# Fitting a nanobody to a DUF600 surface of charges and leucines

How does a binder cover a surface on which charged side chains lie among leucines? Burying the leucines is generally favorable, but taking water away from a charge is costly unless a partner replaces it. That was the problem posed by this site on a DUF600 domain-containing protein from Acinetobacter. Every structure and outcome here was computed, and none was measured.

The target sequence: MNFLRKSELINSILQKIASLAVNDWRNIIYYTERLRDNNIGLRNKDTALCWVGDNLKLYTDDYPLRSSMEPYKTINILFEECEKSGDNWCALSLFLDHHGKYSSKFYYEGTPLLNGNDAELSKRLAEINPTENL

The starting nanobody: EVQLLESGGGLVQPGGSLRLSCAASGFYFFLSSMSWVRQAPGKGPEWVSAIDDYGDYTDYADSVKGRFTISRDNSKNTLYLQMNSLRAEDTAVYYCAKVLHDDPRVVLYRGQGTLVTVSS

In silico complex, binder last:
């Protein structure tokens, strides 16, 4: 998959994330894992952290982004197109702020969210967000 | 670092009720699937109930369906088990457990437990 196509898909995912965010959001981490399993097929889990207001309070209640299939479906397209070109990532972390600044990080081994490895999950969430909370 | 602190156990008569609480810290509680597990004297552990990260999906062992209700409050990092119509066979140490998302019977961490005794 070429860089332009990958960038277009990431931008589409970020737009969907922003459109489904809680009102008054400031920062979002969207974190997703995809792992092929011989017995189950595709194991996957998506999650999001959202900070609201000028005080950057972590929002812990439910909101549309956490229940929406829209980012999930586009992420599946990204995963499959990457896989066809030999780019076999198993986790993706996306950061977005309300000014439109974003960053992304792909991981090629380990699925701590699926496997319940809290230390590694916390490390990954901290790597993309300087205000990580335990 | 992961801490799970159960409370609310005690002595209760058959047919009575208790509400167990579990205070969680050291992990992102609101991202985690949770279970209650119990262990009766002289027996192996028994999975009782599970709840997903937002409480949309719950599940129960057949032995407790209709009598027990699992719930959570993510703003308080607290897991609950409401136990009604208690029977002598419910006597056990009850453990709060952080579990695998794909299989809530796989315990990753559990607390010290709280003793529930159902006796006349």
């Amino acid at each position: 998959m070429n860089f332009l196509r990958k960038s277009e898909l990431i931008n589409s995912i970020l737009q969907k994330i922003a459109s489904l965010a809680v009102n008054d959001w400031r920062n979002i981490i969207y974190y997703t894992e995809r792992l092929r399993d011989n017995n189950i097929g595709l194991r996957n889990k998506d999650t999001a952290l959202c900070w609201v207001g000028d005080n950057l309070k972590l929002y812990t209640d439910d909101y549309p982004l956490r229940s929406s299939m829209e980012p999930y479906k586009t992420i599946n397209i990204l995963f499959e197109e990457c896989e066809k070109s030999g780019d076999n990532w198993c986790a993706l972390s996306l950061f977005l702020d309300h000014h439109g600044k974003y960053s992304s990080k792909f991981y090629y081994e380990g699925t701590p969210l699926l496997n319940g490895n809290d230390a590694e999950l916390s490390k990954r969430l901290a790597e993309i967000n300087p205000t990580e909370n335990l | 670092e992961v801490q799970l602190l159960e409370s609310g156990g005690g002595l209760v008569q058959p047919g009575g009720s208790l509400r167990l609480s579990c205070a969680a810290s050291g992990f992102y509680f609101f991202l985690s699937s949770m279970s209650w597990v119990r262990q009766a004297p002289g027996k192996g552990p028994e999975w009782v109930s599970a709840i997903d990260d937002y409480g949309d999906y719950t599940d129960y062992a057949d032995s407790v369906k209709g009598r027990f209700t699992i719930s959570r409050d993510n703003s308080k990092n607290t897991l609950y088990l409401q136990m009604n119509s208690l029977r002598a066979e419910d006597t056990a140490v009850y453990y709060c457990a952080k579990v695998l998302h794909d299989d809530p019977r796989v315990v990753l961490y559990r607390g010290q437990g709280t003793l529930v005794t159902v006796s006349s």

Residues are numbered sequentially along each chain, not by an antibody convention. In the starting model, the nanobody's CDR1 loop lay against target leucines and threonines, CDR2 approached the target's Lys45, Asp62 and Arg66, and CDR3 reached from the target's Arg43 to its Asp118. A script chose the changes, making each on the best design so far, which we will call the current lead.

## The CDR3 contacts and neighboring CDR1

The first design carried D102Y, at a CDR3 aspartate that formed a salt bridge with the target's Arg43. Predicted affinity was essentially unchanged, and the starting sequence remained the current lead. The tyrosine rested against Arg43 and also reached the target's Leu114. In this setting, the added packing may have roughly paid for the lost charge pair.

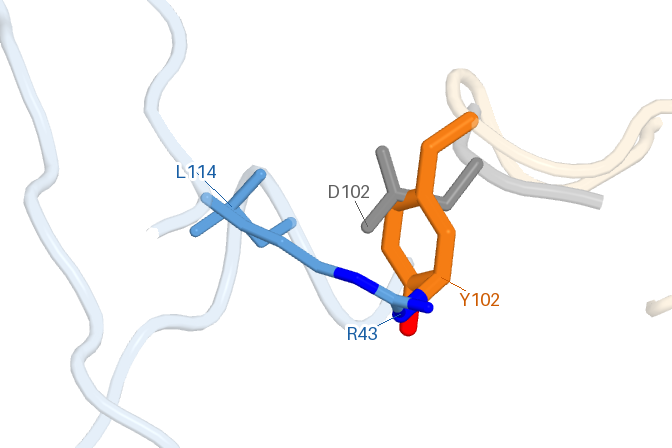
D102Y beside the target's Arg43 and Leu114, with the old side chain in gray, the new one in orange and target residues in blue. In every panel, a dashed line is a polar contact in that particular model; the text follows the consensus of the predictions, so the two can differ.

Farther along CDR3, L108K put a lysine in place of a leucine that lay against the target's Gly116. This design underperformed in silico, and its position on the target became uncertain. Glycine offers only backbone to lean on, so a plausible reading is that the lysine brought a charge to a spot better suited to a nonpolar neighbor.

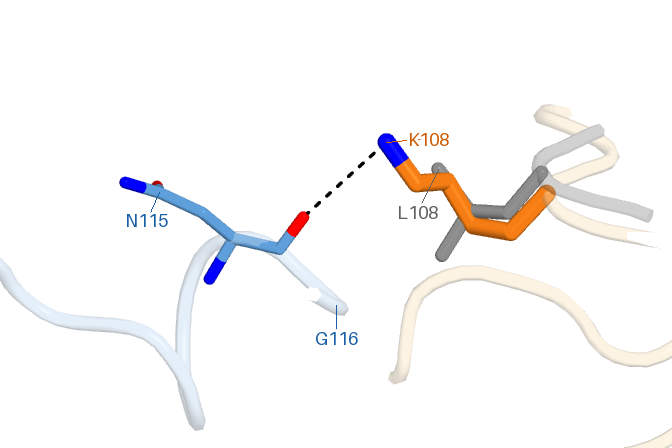
L108K with the target's Asn115 and Gly116.

In CDR1, the binder's Leu31 touched Thr47 on a target strand, and L31Y exchanged it for an aromatic residue. Predicted affinity was lower. No dependable bound arrangement emerged, so we can only suspect that the longer, more rigid tyrosine fitted poorly where leucine had sat.

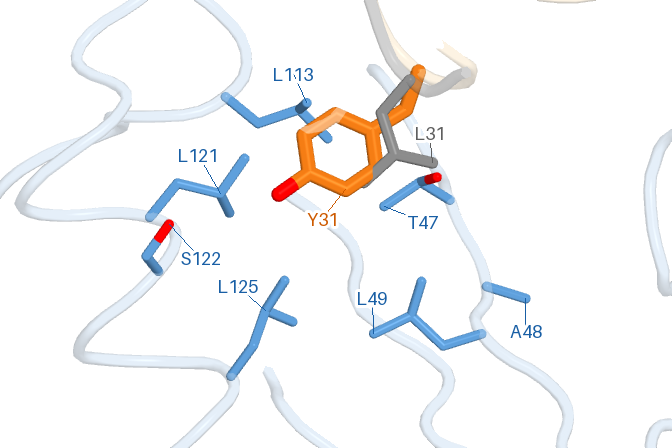
L31Y among target residues including Thr47, Leu49, Leu113 and Leu125.

Back in CDR3, K98G removed the side chain that formed a salt bridge with the target's Asp118. The variant underperformed the current lead in silico and could not be placed with confidence. Glycine both deletes the charge and loosens the backbone, and either effect could have been responsible.

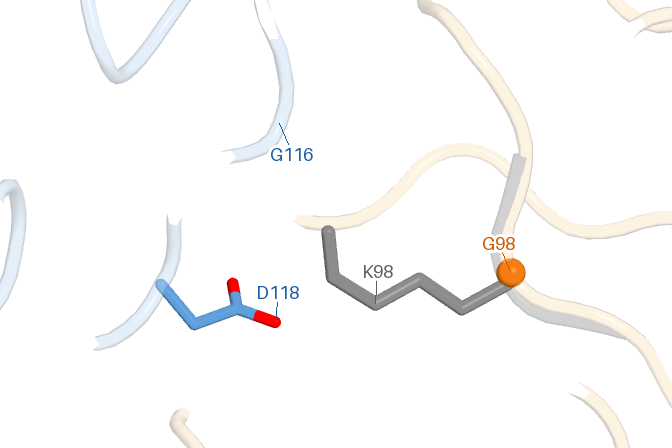
K98G laid onto the earlier design's pose, with the target's Gly116 and Asp118.

The change D102I replaced the aspartate paired with the target's Arg43 by a branched hydrocarbon. It gave a lower predicted affinity, and the model did not settle on a binding geometry. Like tyrosine, isoleucine gave up the charge, but it has no flat ring to lay against an arginine, so it may have offered less in return.

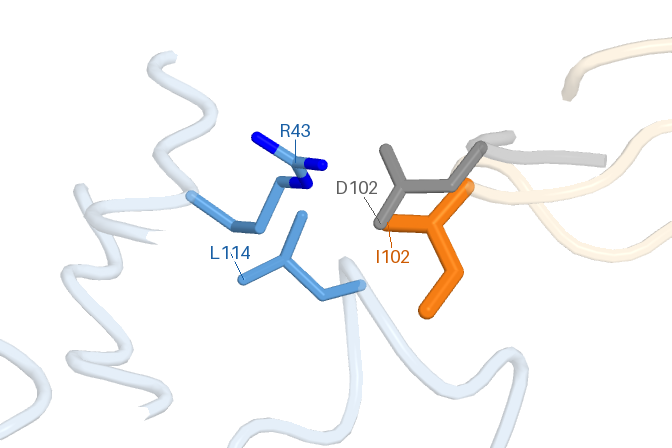
D102I next to the target's Arg43 and Leu114.

The binder's Val106, also in CDR3, had no consistent contact with the target. V106T kept its branched shape while swapping a methyl group for a hydroxyl. This design outperformed the starting sequence in silico and became the current lead. Threonine made no consistent contact either, so the interface did not explain the gain. An effect on the loop's own shape or hydration was one possibility.

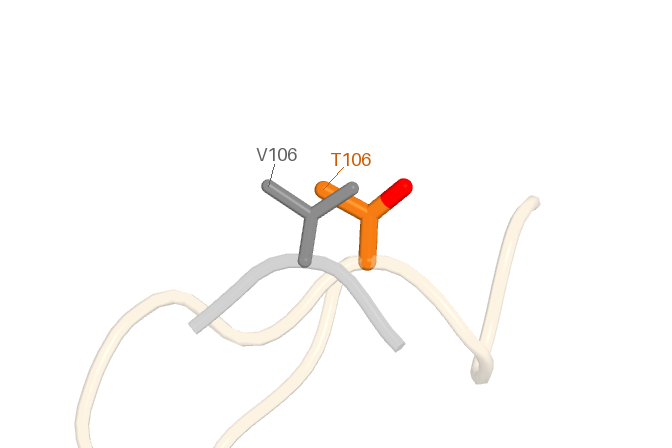
V106T, with no target residue near enough to be drawn.

## Rings and packing across the binding loops

With Thr106 carried forward, Y28S shortened a CDR1 tyrosine that lay against the target's Leu49 and Leu125. Predicted affinity fell, and the bound orientation was no longer well defined. The ring had spanned a strand leucine and a helix leucine, and serine was probably too small and polar to cover that surface.

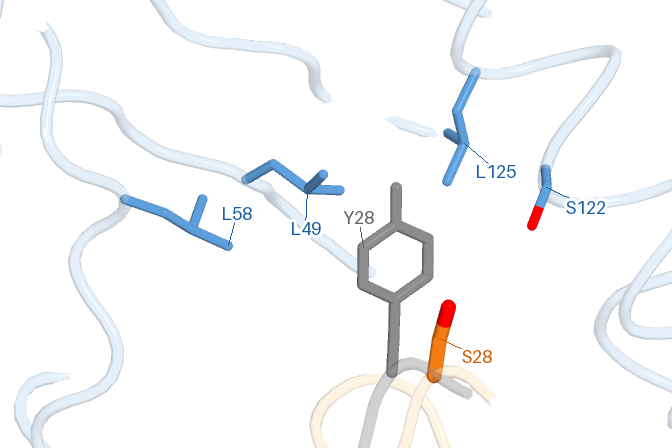
Y28S with the target's Leu49, Leu58, Ser122 and Leu125.

In CDR3, His101 leaned on the target's Lys45, and H101F traded its polar ring for a nonpolar one. Predicted affinity was higher, so Phe101 joined Thr106 in the current lead. The phenylalanine kept the Lys45 contact and added one with the target's Leu114. Remember that lysine is a hydrocarbon chain for most of its length. That chain and a nearby leucine likely made good company for a phenyl ring.

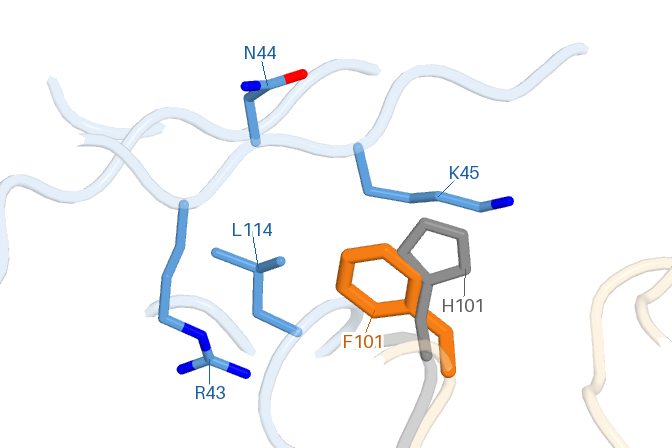
H101F amid the target's Arg43, Asn44, Lys45 and Leu114.

Next door, the binder's Leu100 sat against the target's Asn115, and L100S substituted a small polar residue. The design underperformed in silico by a wide margin, leaving no trustworthy picture of the complex. Serine might look like a natural partner for asparagine, but the result suggested that leucine's bulk mattered more than matching polarity.

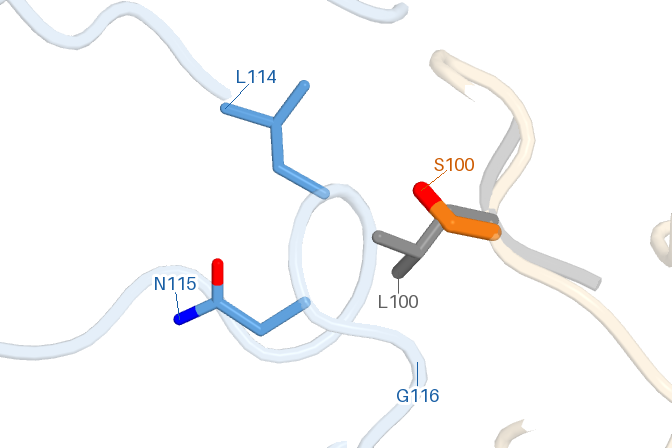
L100S alongside the target's Leu114, Asn115 and Gly116.

Over in CDR2, Tyr54 of the current lead rested on the target loop residues Asp62 and Tyr63. Y54R placed a positive charge there, and predicted affinity came out lower. The arginine still touched Tyr63, but it lost the Asp62 contact and formed no salt bridge. The tyrosine's ring apparently fitted this loop better than a flexible charged chain did, even with an acid nearby.

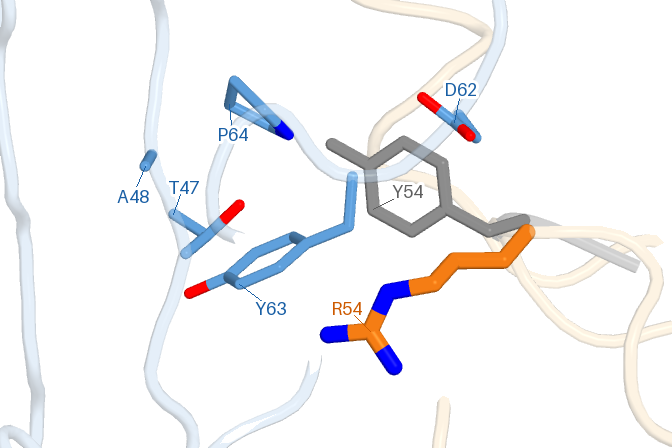
Y54R with target residues including Asp62, Tyr63 and Pro64.

D102Y then came up again, removing the salt bridge to the target's Arg43 from a binder that now held Phe101 and Thr106. This time it underperformed in silico. Tyr102 met the target's Arg43 and Leu114 as before, and the binder's Asp53 even gained a salt bridge with the target's Arg66. Because Phe101 already reached Leu114, the tyrosine's packing may have been worth less here. A change that is neutral in one background need not be neutral in another.

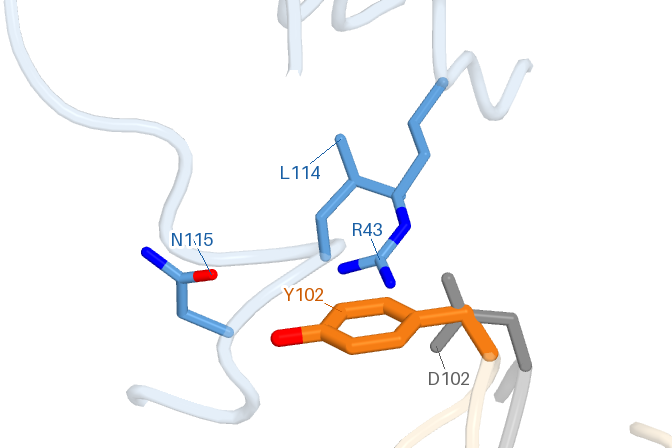
D102Y with the target's Arg43, Leu114 and Asn115.

## The margins of the interface

At the end of CDR3, Tyr109 only grazed the target's Asp118, and Y109N replaced it with a smaller amide. The design outperformed the current lead in silico and took its place. Asn109 had no persistent contact with the target, but the binder's Lys98 gained a hydrogen bond to the backbone of the target's Gly116. Removing the ring may have let that lysine settle more favorably.

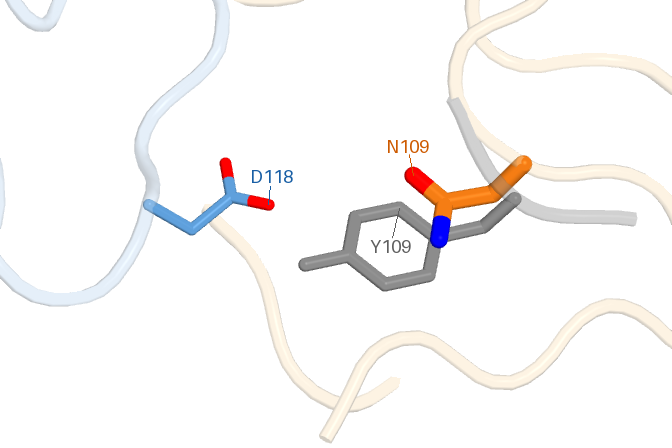
Y109N and the target's Asp118.

S33A took the hydroxyl off a CDR1 serine that did not regularly touch the target. Predicted affinity rose, and Ala33 was carried forward with Phe101, Thr106 and Asn109. The alanine made no regular contact itself, yet the binder's Phe101 now met the target's Leu113, and its Asp102 added packing against the target's Arg43. The benefit was presumably indirect, perhaps a small adjustment in how the loops sat together.

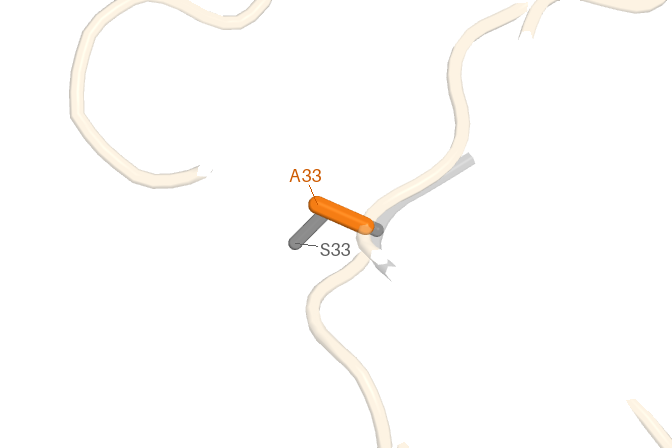
S33A, with no target residue within drawing range.

## Opposite the target's Asn115 and Tyr63

On this new background, L100N exchanged the leucine lying against the target's Asn115 for a polar residue of broadly similar shape. Predicted affinity was far lower, and the model gave no reliable placement. Taken with the serine result, this suggested that filling the space was not enough and that the position also favored a nonpolar side chain.

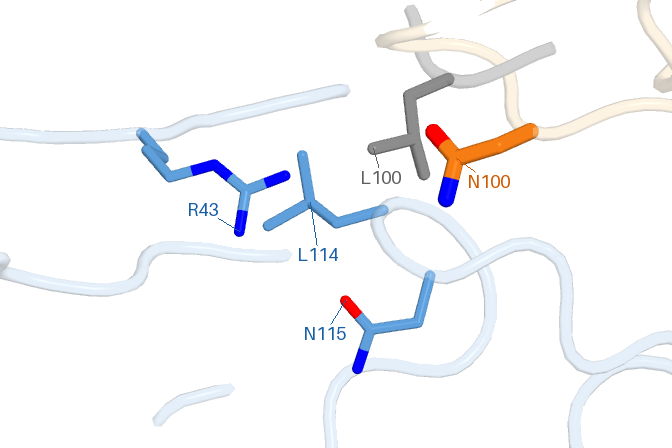
L100N near the target's Arg43, Leu114 and Asn115.

Y54N put the same amide into CDR2, in place of the ring that covered the target's Asp62 and Tyr63. In silico, this design underperformed the current lead badly. Asn54 only brushed Tyr63, and elsewhere the binder's Asp102 lost its packing against the target's Arg43. Arginine had at least maintained the Tyr63 contact, whereas asparagine was probably too short to do so.

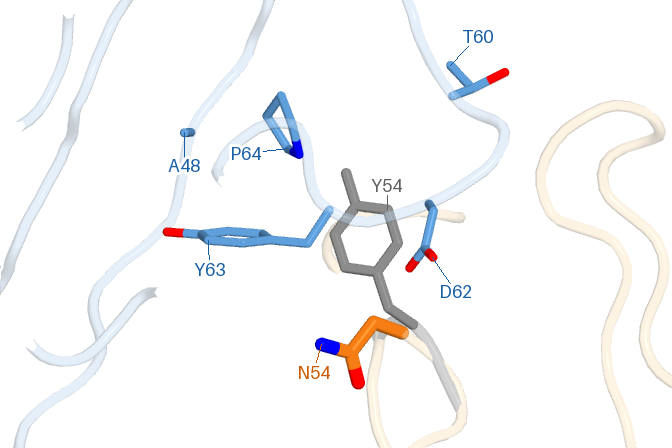
Y54N with target residues including Thr60, Asp62, Tyr63 and Pro64.

L100V kept a hydrocarbon opposite the target's Asn115 but made it one carbon smaller. Predicted affinity was lower, though the drop was less severe than with the polar replacements. Valine made only glancing contact with the target's Arg43 and Leu114. The binder also lost the packing of its Phe27 on the target's Asp118 and of its Phe101 on the target's Leu113. Leucine's reach may therefore have helped to seat other parts of the interface.

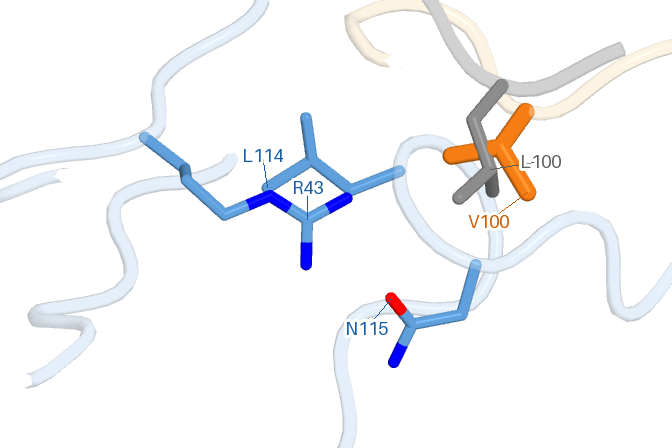
L100V beside the target's Arg43, Leu114 and Asn115.

## The interface as a whole

The best design overall combined S33A, H101F, V106T and Y109N. It far outperformed the starting nanobody in silico, and its interface was predicted with confidence.

Its sequence: EVQLLESGGGLVQPGGSLRLSCAASGFYFFLSAMSWVRQAPGKGPEWVSAIDDYGDYTDYADSVKGRFTISRDNSKNTLYLQMNSLRAEDTAVYYCAKVLFDDPRTVLNRGQGTLVTVSS

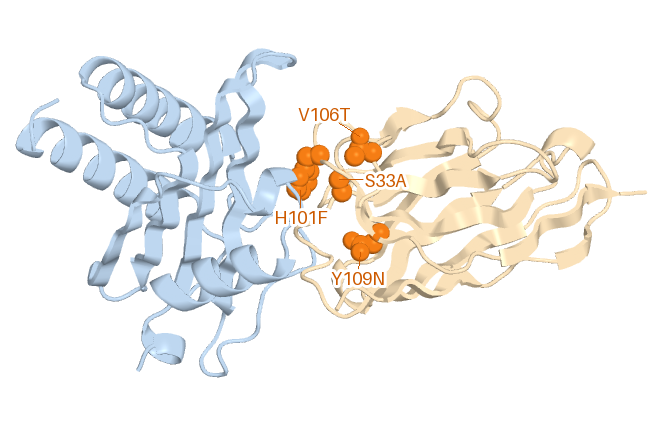
The whole final complex, with the target in pale blue, the binder in pale orange and the side chains that differ from the start as orange spheres.

So what did this target want from a binder? The predictions favored nonpolar and aromatic side chains of the right size. Leucine at binder position 100, against the target's Asn115, was preferred to every replacement tried. Position 54 favored tyrosine over the target's Asp62 and Tyr63, and position 101 favored phenylalanine against the target's Lys45 and Leu113. In CDR1, the preference was for keeping Tyr28, which ended up on the target's Ser122 and Leu125, and Leu31, on the target's Thr47 and Leu49.

Around that packing, the predictions favored keeping charges paired: the binder's Lys98 with the target's Asp118, and its Asp102 with the target's Arg43. The binder's Asp53 also paired with the target's Lys45, while its Phe27, Phe30 and framework Asn74 added packing, but none of these was varied. At the margins, Ala33, Thr106 and Asn109 were favored despite having no lasting target contact.

The changes to avoid, by these predictions, were small polar residues at binder positions 28, 54 and 100, new positive charges at 54 and 108, a bulky ring at 31, and the loss of the charge at 98 or 102. The largest predicted penalties came from replacing Leu100 or Tyr54 with a small polar side chain, even though both faced polar groups on the target.